# Binding a strand and helix on a DUF503 protein with a nanobody

## The site and the starting design

The target is a DUF503 domain-containing protein from Eubacteriales. The site poses a mixed chemical problem. Greasy side chains (L11, V74, V85, I86, V88) sit among acids (E9, D71, E78, E84, E89), with a few basic residues (R45, K50, R75, K90) close by. A binder has to cover the greasy patches while giving the acids suitable partners, and one stretch of strand, from E84 to K90, also offers its backbone for hydrogen bonds.

No binder described here has been made or tested: the structures and the effects on binding are all computed.

The binder is a nanobody. Both chains are numbered sequentially from their first residue, not by an antibody scheme.

Target sequence: MVVGILTLELLLAGAESLKDKRKVLKSLLERLKHRFNISVAEVGRQDNWKYSTVGISAVSGDMSYMQNILDSVVRFVENHNGVEVISVEKELL

Starting nanobody sequence: QVQLVESGGGLVQAEGSLRLSCLVSGDISSKSNMGWYRQAPGKQREFVARILNLGYTKYADSVRGRFTISKDNSKKTLYLQMGSLQPEDTAVYYCRLRTFEDYWGQGTQVTVSS

In silico complex, binder last:
């Protein structure tokens, strides 16, 4: 069993309020859940309109599949309008 | 304090190549969104390319396939390999390090003649 964890630090470029941030972040999180078999949530900076910490987890019996899904998630987030990825932390258990 | 020093700019003919370098005064190995931006006269500064820790890259559509971003953590240096240069690529190129702080270099001029 492999458990994959991503922690993404995000900048919400162009957001000028928590409402703006939550609209962009809601769109991102819903698209992630639809596209990938993962668990995803904002896990930090919830009261900051410029930044967000997003946590992602997945489970698989296959290390290669886990690596591929995590890489695909990062690329998907990088290509989402209104979001800039500041950093990525990855952990495999 | 983080300092960024760009080099490698200059004059080149169309279809030519240049490699830009950005020397960083701090540790860049594990936690940086690093990138290149450019500003042509009379225009807004625009995104060119970025690289994340772990090696994930992104490019502006206008440079995709012609430019390559990379970094060498041991040399504390970010690179931009620019190929198939066109006059439209003429600009001051800026190195950027984005953490929760936003750091910029002073820029290096790239001029592409026809």
């Amino acid at each position: 069993m492999v458990v994959g964890i991503l922690t993404l630090e995000l900048l919400l470029a162009g957001a000028e309020s928590l409402k703006d941030k939550r609209k962009v972040l809601k769109s991102l999180l819903e698209r992630l859940k639809h596209r990938f078999n993962i668990s995803v949530a904002e896990v930090g900076r919830q009261d900051n309109w410029k930044y967000s910490t997003v946590g992602i987890s997945a489970v698989s019996g296959d290390m290669s599949y886990m690596q591929n899904i995590l890489d695909s998630v990062v690329r998907f987030v990088e290509n989402h309008n209104g979001v800039e990825v500041i950093s990525v932390e990855k952990e495999l258990l | 304090q983080v300092q960024l020093v760009e080099s490698g700019g200059g004059l080149v003919q169309a279809e030519g190549s240049l490699r830009l370098s950005c020397l960083v005064s701090g540790d860049i190995s594990s936690k940086s969104n690093m990138g290149w931006y450019r500003q042509a006269p009379g225009k807004q500064r625009e995104f060119v390319a970025r690289i994340l820790n772990l090696g994930y890259t992104k490019y502006a559509d206008s440079v995709r396939g012609r430019f390559t971003i990379s970094k060498d953590n041991s040399k504390k240096t970010l690179y931009l390999q620019m190929g198939s240069l066109q006059p439209e690529d003429t600009a001051v190129y800026y190195c950027r390090l984005r953490t929760f702080e936003d750091y910029w270099g002073q820029g290096t001029q790239v001029t592409v003649s026809s």

In the starting model, CDR1 reached the strand through N33, CDR2 lay across the helix and strand through R50, L52, N53, L54, Y56 and K58, and CDR3 contributed R96, R98 and F100.

## The helix at D71 and E78, and the tyrosine at Y51

The first variant combined Y to I at position 56 with R to F at position 98. The binder's Y56 had hydrogen-bonded to target D71 and rested against D71 and V74, while R98 had hydrogen-bonded to target Y51 and lain against it. The pair was predicted to be strongly deleterious, so the starting design remained the best. The model gave no trustworthy placement for either new side chain. Both replacements lack a side chain able to hydrogen-bond, which may have contributed, but the two effects cannot be separated.

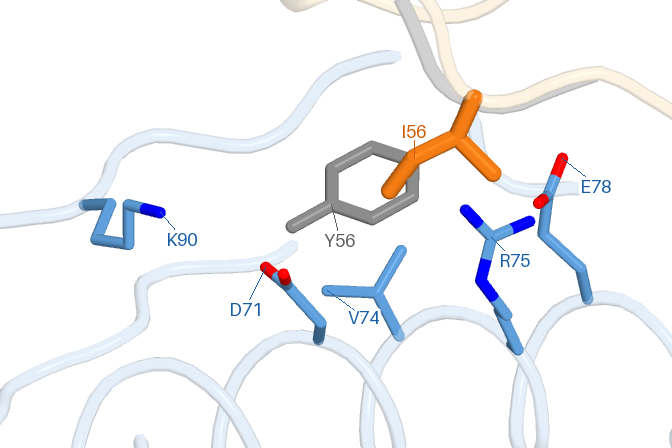
Y56I, with the old side chain in gray and the new one in orange, laid onto the earlier design's pose near target residues D71, V74 and E78 in blue. Here and below, any dashes link polar atoms that lie close in one sampled model; some don't hold up in repeat predictions, and the text doesn't count them.

Next came K to I at position 58 together with R to G at position 96. K58 had hydrogen-bonded to the backbone of target E78, and R96 had formed a salt bridge with target E84. This variant scored far below the best design so far and was dropped. No reliable interface was modelled for it. Two positive charges had been removed from an acidic area, a plausible reason for the loss, though not one that says which position mattered more.

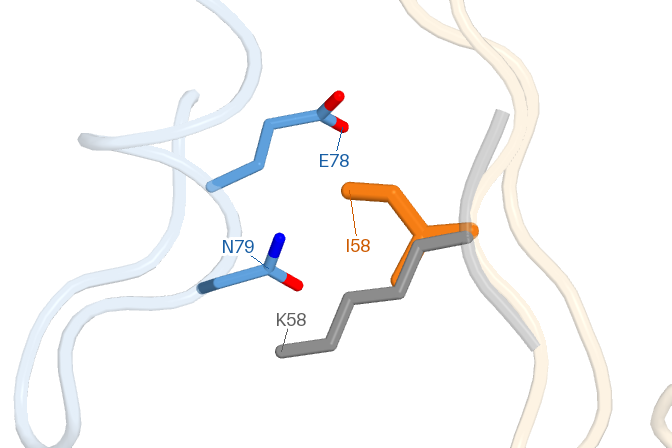
K58I laid onto the earlier design's pose, with target residues E78 and N79.

Another variant carried S to T at position 30 and L to P at position 52. S30 had no steady contact with the target, whereas L52 sat against E78 and V85. The combination was computed to be highly unfavorable, and the starting design stood. Again the pose could not be trusted. Proline restricts the backbone, so the change at position 52 is a natural suspect, but this variant did not isolate it.

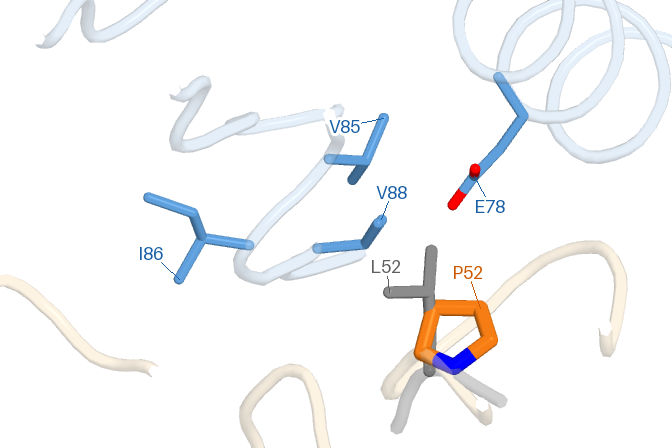
L52P in CDR2, with target residues E78, V85, I86 and V88.

## I86 and the acidic pair E78 and E84

S to Y at position 32, in CDR1, was then tried alone. The serine had only grazed target I86. The substitution was predicted to be about neutral, and it was not carried forward. The tyrosine did lie against I86, and L54 of the binder gained a contact with target K90. Extra contact area alone evidently did not raise the prediction here.

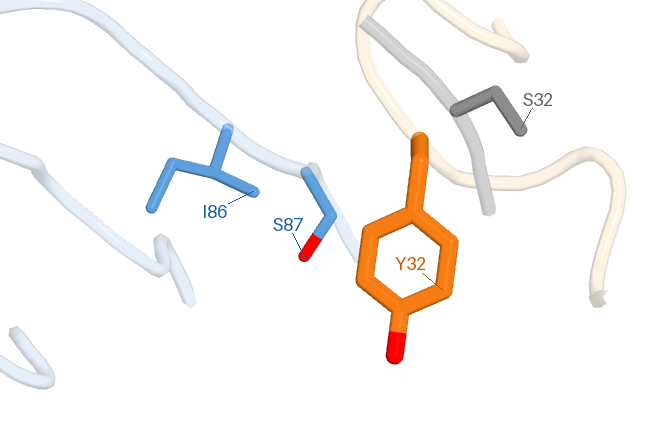
S32Y in CDR1, with target residues I86 and S87.

At position 50, R was replaced by H. The arginine had formed salt bridges with both E78 and E84 of the target. The histidine variant scored far above the starting design and became the best design so far. In its model, H50 kept only a hydrogen bond to E78. The listed contacts therefore do not explain the gain: on paper, the interface had lost charge pairing.

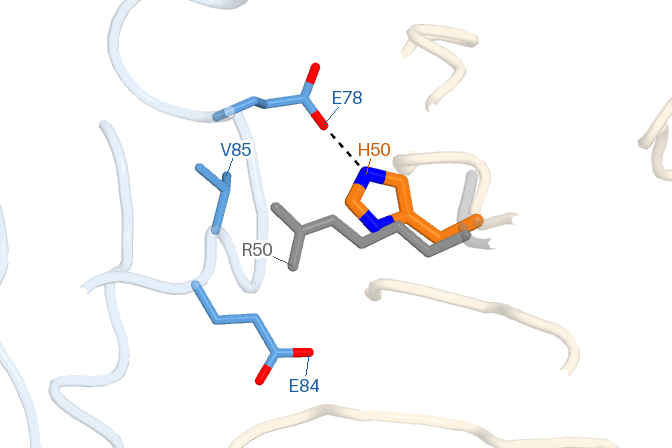
R50H in CDR2, with target residues E78, E84 and V85.

S to Y at position 32 was next introduced again, now on the histidine design and accompanied by T to S at position 99. Both original residues made only slight contact with the target, S32 with I86 and S87, and T99 with I86. This pair was computed to be favorable and was carried forward. Y32 settled against I86, while S99 still only brushed it. Nearby, L52 and N53 gained contact with V88, but K31 and N53 lost contact with S87, and L54 lost contact with V88. The larger aromatic surface at position 32 may have helped, yet the same substitution had been neutral alone on the earlier design, so the credit stays shared.

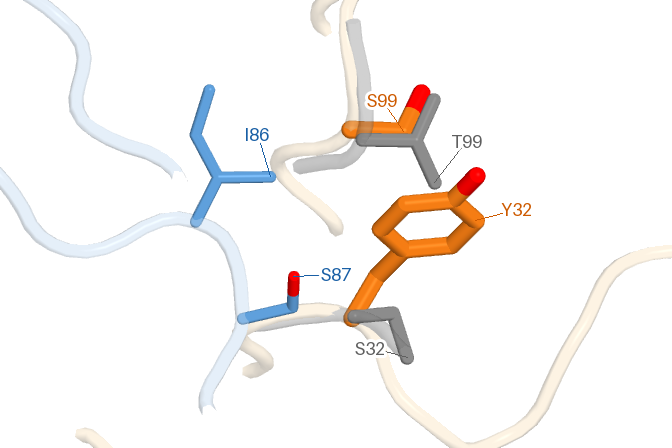
S32Y and T99S, with target residues I86 and S87.

## From D71 across to V88

Y to K at position 56 was tested by itself. In the best design so far, Y56 hydrogen-bonded to target D71 and touched D71, V74 and V88. The lysine was predicted to be severely deleterious, and Y56 was retained. No dependable pose came out of the model. Lysine's charge could in principle suit D71, so the likelier loss is the aromatic surface that had covered V74 and V88.

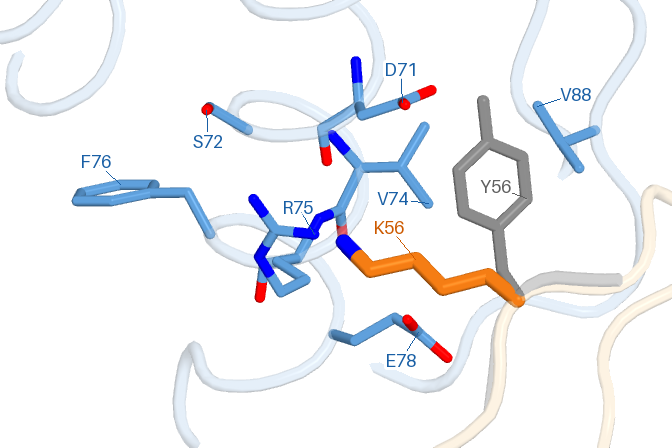
Y56K laid onto the earlier design's pose, with target residues D71, V74, E78 and V88.

The following variant joined S to P at position 29 with N to S at position 53. S29 had no steady contact with the target. N53 had hydrogen-bonded to the backbone of V88 and rested against that residue. Together the substitutions scored above the best design so far and replaced it. P29 still did not touch the target, and S53 merely skimmed V88. Elsewhere, Y32 and N33 lost contact with I86, and L54 lost contact with K90, but K31 gained a salt bridge with target E9 and a contact with S87. That new pairing of opposite charges may account for part of the gain, although neither substitution can be credited alone.

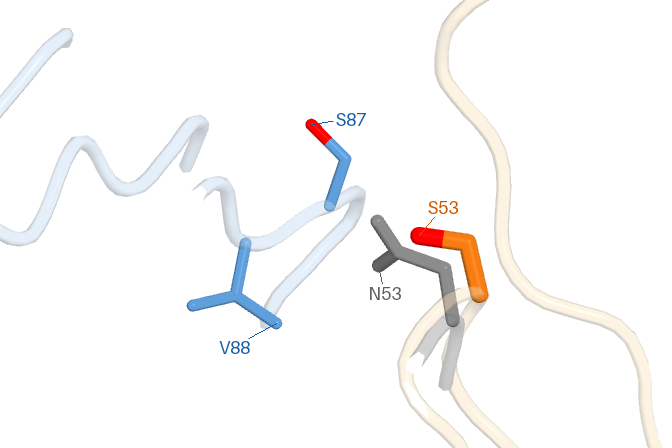
N53S in CDR2, with target residues S87 and V88.

Three substitutions then came together: L to P at position 52, R to K at position 96 and R to S at position 98. L52 had been lying against E78, V85 and V88, R96 had paired with E84, and R98 had contacted L11 and hydrogen-bonded to Y51. The result was computed to be far less favorable, and all three original residues stayed. The interface could not be modelled with confidence. R96K preserved the positive charge, so charge loss at that position is not the explanation; the loss of L52's greasy side chain or of R98's charged one may be, but the variant cannot distinguish them.

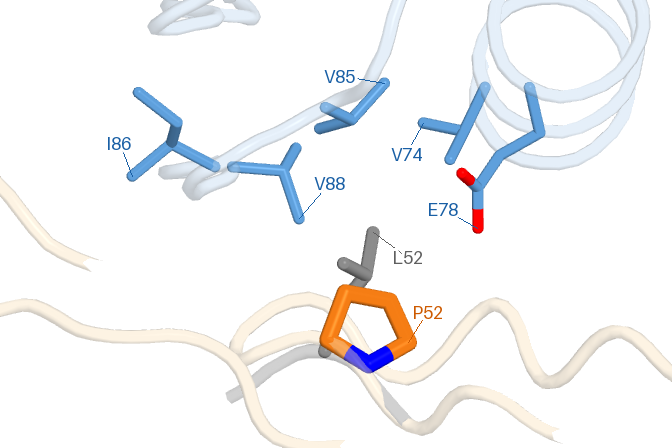
L52P laid onto the earlier design's pose, with target residues V74, E78, V85 and V88.

## The polar center at N33 and the strand at S87 and V88

The next variant changed N to F at position 33, H to G at position 50 and L to F at position 52. N33 was making a dense set of hydrogen bonds: to E84, to the backbone of V85, and backbone to backbone with I86. H50 hydrogen-bonded to E78 and touched it, and L52 covered E78, V85 and V88. This combination fell far below the best design so far and was set aside. No contacts could be assigned with confidence. Phenylalanine cannot replace the polar side chain of N33, a probable part of the problem, but two other contact residues had changed as well.

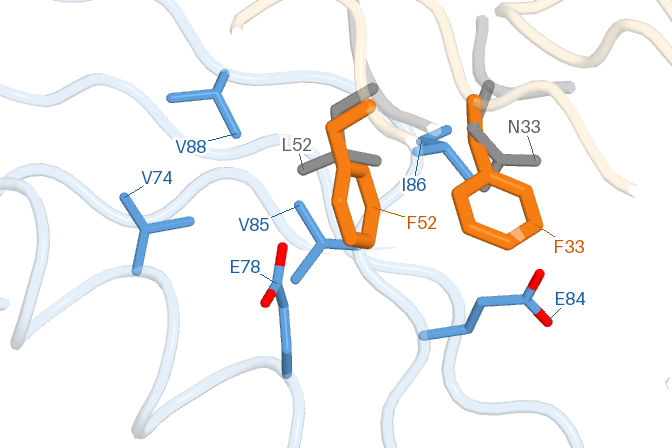
L52F and N33F, with target residues E78, E84, V85, I86 and V88.

S to N at position 53 restored, on its own, the residue found in the starting design. The serine had only skimmed V88. The substitution was predicted to be neutral, so S53 stayed for the time being. N53 regained the hydrogen bond to the backbone of V88 and lay against S87, without a matching gain in the prediction. With P29 in place, then, serine and asparagine looked interchangeable here, which hints that the earlier gain did not depend on S53.

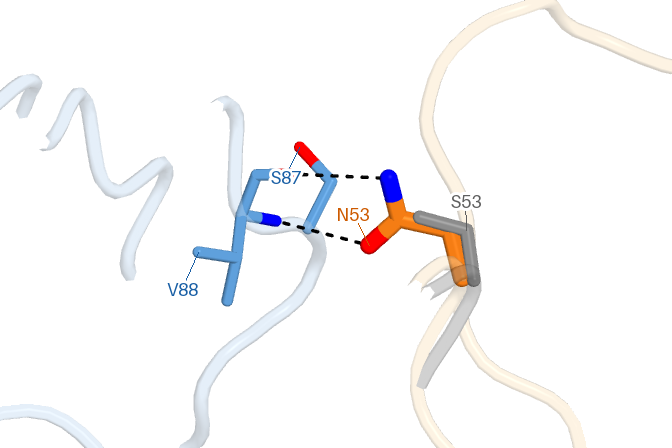
S53N in CDR2, with target residues S87 and V88.

A further variant combined N to D at position 33, Y to L at position 56 and F to L at position 100. N33 and Y56 held the contacts already described. F100 lay against E9, R45, Y51 and I86, and its backbone hydrogen-bonded to Y51. The triple change was computed to be strongly unfavorable and was rejected. The model offered no convincing pose. Aspartate would bring a negative charge close to target E84, one likely cost among several that cannot be untangled.

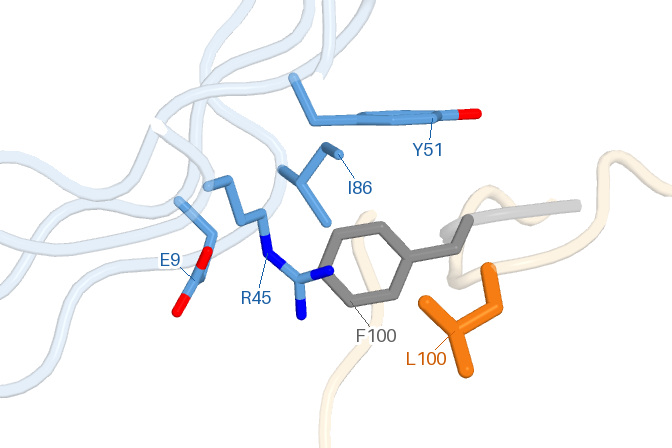
F100L laid onto the earlier design's pose, with target residues E9, R45, Y51 and I86.

## CDR3 at L11 and Y51, and the acids once more

R to F at position 98 now appeared alone. The arginine had been touching L11 and hydrogen-bonding to Y51. The phenylalanine scored below the best design so far, a plain loss rather than a collapse, and R98 was kept. F98 turned up against E84 and I86 instead. K31 exchanged its salt bridge with E9 for one with E89 and lost contact with S87, while N33 gained a hydrogen bond to the backbone of I86. A phenylalanine side chain cannot hydrogen-bond to Y51, which probably explains some of the drop.

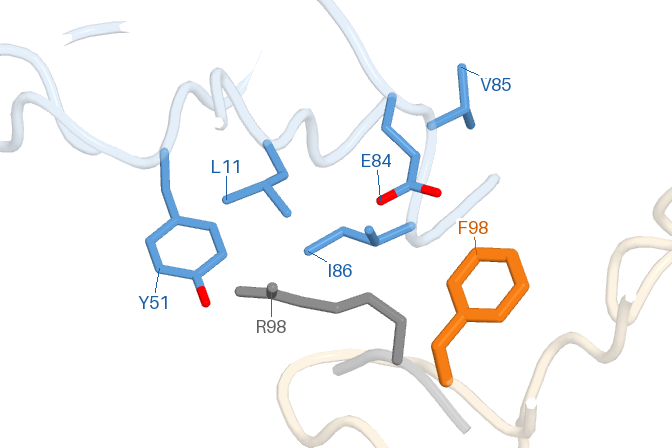
R98F in CDR3, with target residues L11, Y51, E84 and I86.

Larger or more flexible greasy residues featured in the next variant: L to M at position 52, Y to W at position 56 and F to M at position 100. The original three covered E78, V85 and V88, then D71, V74 and V88, then E9, R45, Y51 and I86. The set was predicted to be highly deleterious, leaving the best design so far unchanged. No pose was reliable enough to interpret. All three replacements are still largely hydrophobic, so greasy character by itself did not seem to be enough, though the position at fault is unknown.

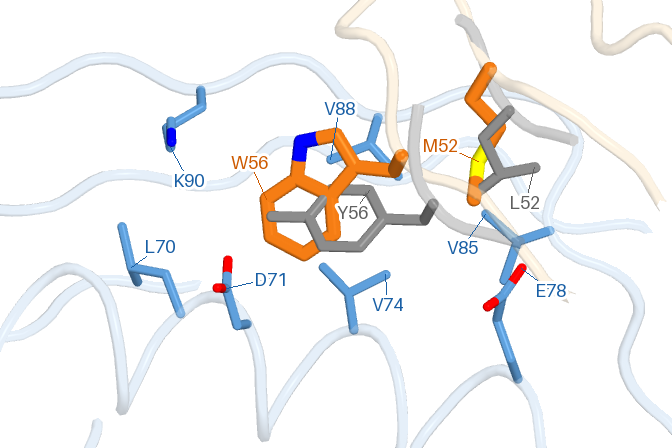
Y56W and L52M, with target residues D71, V74, E78, V85 and V88.

H to R at position 50, S to N at position 53 and D to E at position 102 followed as one variant. H50 had hydrogen-bonded to E78, S53 had skimmed V88, and D102 had no steady contact with the target. The combination was computed to be favorable and became the best design so far. R50 formed salt bridges with E78 and E84, N53 hydrogen-bonded to the backbone of V88 and touched S87, and E102 remained clear of the target; L54 lost a contact with E89. Arginine's charge suits the two acids, but the opposite substitution had been strongly favorable in the starting design. The preference at position 50 therefore appears to depend on the surrounding sequence. S53N had been neutral alone, so the gain probably involves H50R, D102E or the combination.

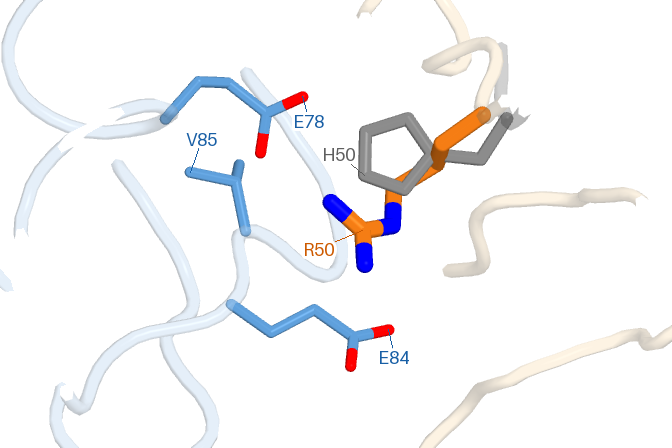
H50R in CDR2, with target residues E78, E84 and V85.

## The strand backbone at I86 and the greasy contact at V85

N to V at position 33 was examined singly. N33 still bonded to E84, to the backbone of V85 and, backbone to backbone, to I86. The valine scored far below the best design so far, and N33 remained. V33 kept the backbone-to-backbone bond with I86 and rested against that residue, but the side-chain hydrogen bonds were gone. R50 also lost its contact with E84, and F100 its contacts with E9 and I86. The likely lesson is that N33's polar side chain matters beyond its backbone.

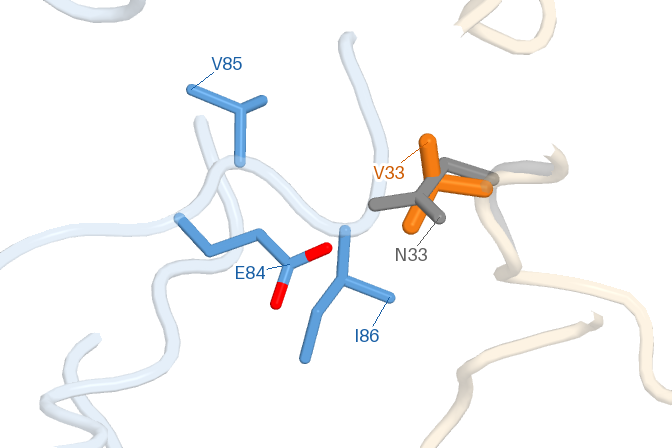
N33V in CDR1, with target residues E84, V85 and I86.

Finally, L to S at position 52 was tried alone. L52 had been lying against E78 and V85. The serine was predicted to be strongly deleterious, so the leucine was kept. S52 made only fleeting contact with E78 and V88. A small polar side chain probably covers too little of this greasy surface.

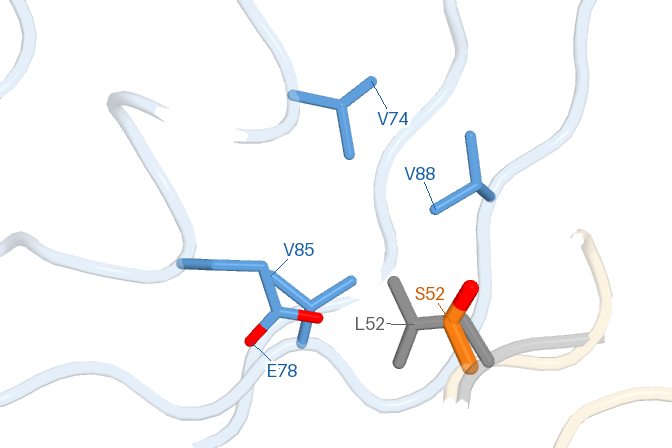
L52S in CDR2, with target residues V74, E78, V85 and V88.

## The final design

The best design overall was the one carrying R50, N53 and E102. Relative to the start it keeps four substitutions, S29P, S32Y, T99S and D102E, since positions 50 and 53 returned to their original residues. It is predicted to be far better than the starting design, with a confidently modelled interface.

Final nanobody sequence: QVQLVESGGGLVQAEGSLRLSCLVSGDIPSKYNMGWYRQAPGKQREFVARILNLGYTKYADSVRGRFTISKDNSKKTLYLQMGSLQPEDTAVYYCRLRSFEEYWGQGTQVTVSS

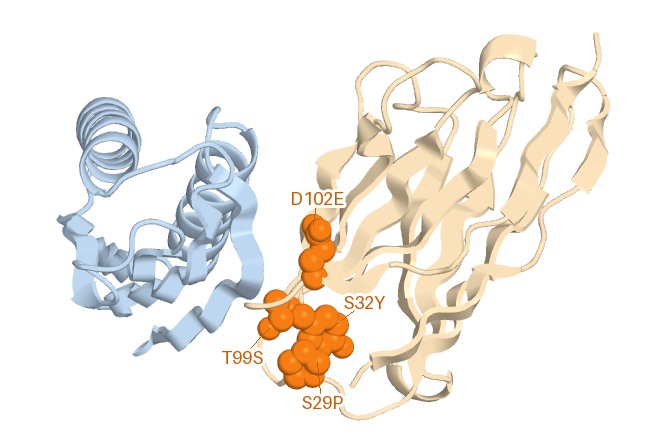
The whole final complex, with the target in pale blue, the binder in pale orange and the side chains that differ from the start as orange spheres.

## What this target wants from a binder

The predictions favor a polar CDR1 anchor on the strand. At position 33, asparagine bonds to E84 and the backbone of V85; valine alone was strongly unfavorable, and phenylalanine and aspartate appeared only in failing combinations. Nearby, K31 can pair with E9, and tyrosine at position 32 is well tolerated, with a benefit that depends on context or on its partner T99S.

In CDR2, they favor leucine at position 52, against E78 and V85. Serine alone was strongly unfavorable, and proline, phenylalanine and methionine also failed, always alongside other changes. Position 56 favors tyrosine, which combines an aromatic ring with a hydrogen bond to D71. Lysine failed alone; isoleucine, leucine and tryptophan failed in company. Position 50 accepts arginine or histidine, depending on the background, and position 53 accepts asparagine or serine.

In CDR3, arginine at position 98 is favored over phenylalanine, even though it lies near the like-charged K50. Keeping R96 opposite E84, F100 among E9, R45, Y51 and I86, and K58 at the backbone of E78 is the cautious choice, but none of these was tested alone. Residues away from the contacts deserve attention too: S29P and D102E both arrived in favorable combinations without touching the target, and their individual effects remain open.

The main things to avoid are stripping polar groups from N33 or R98, shrinking L52, and replacing Y56.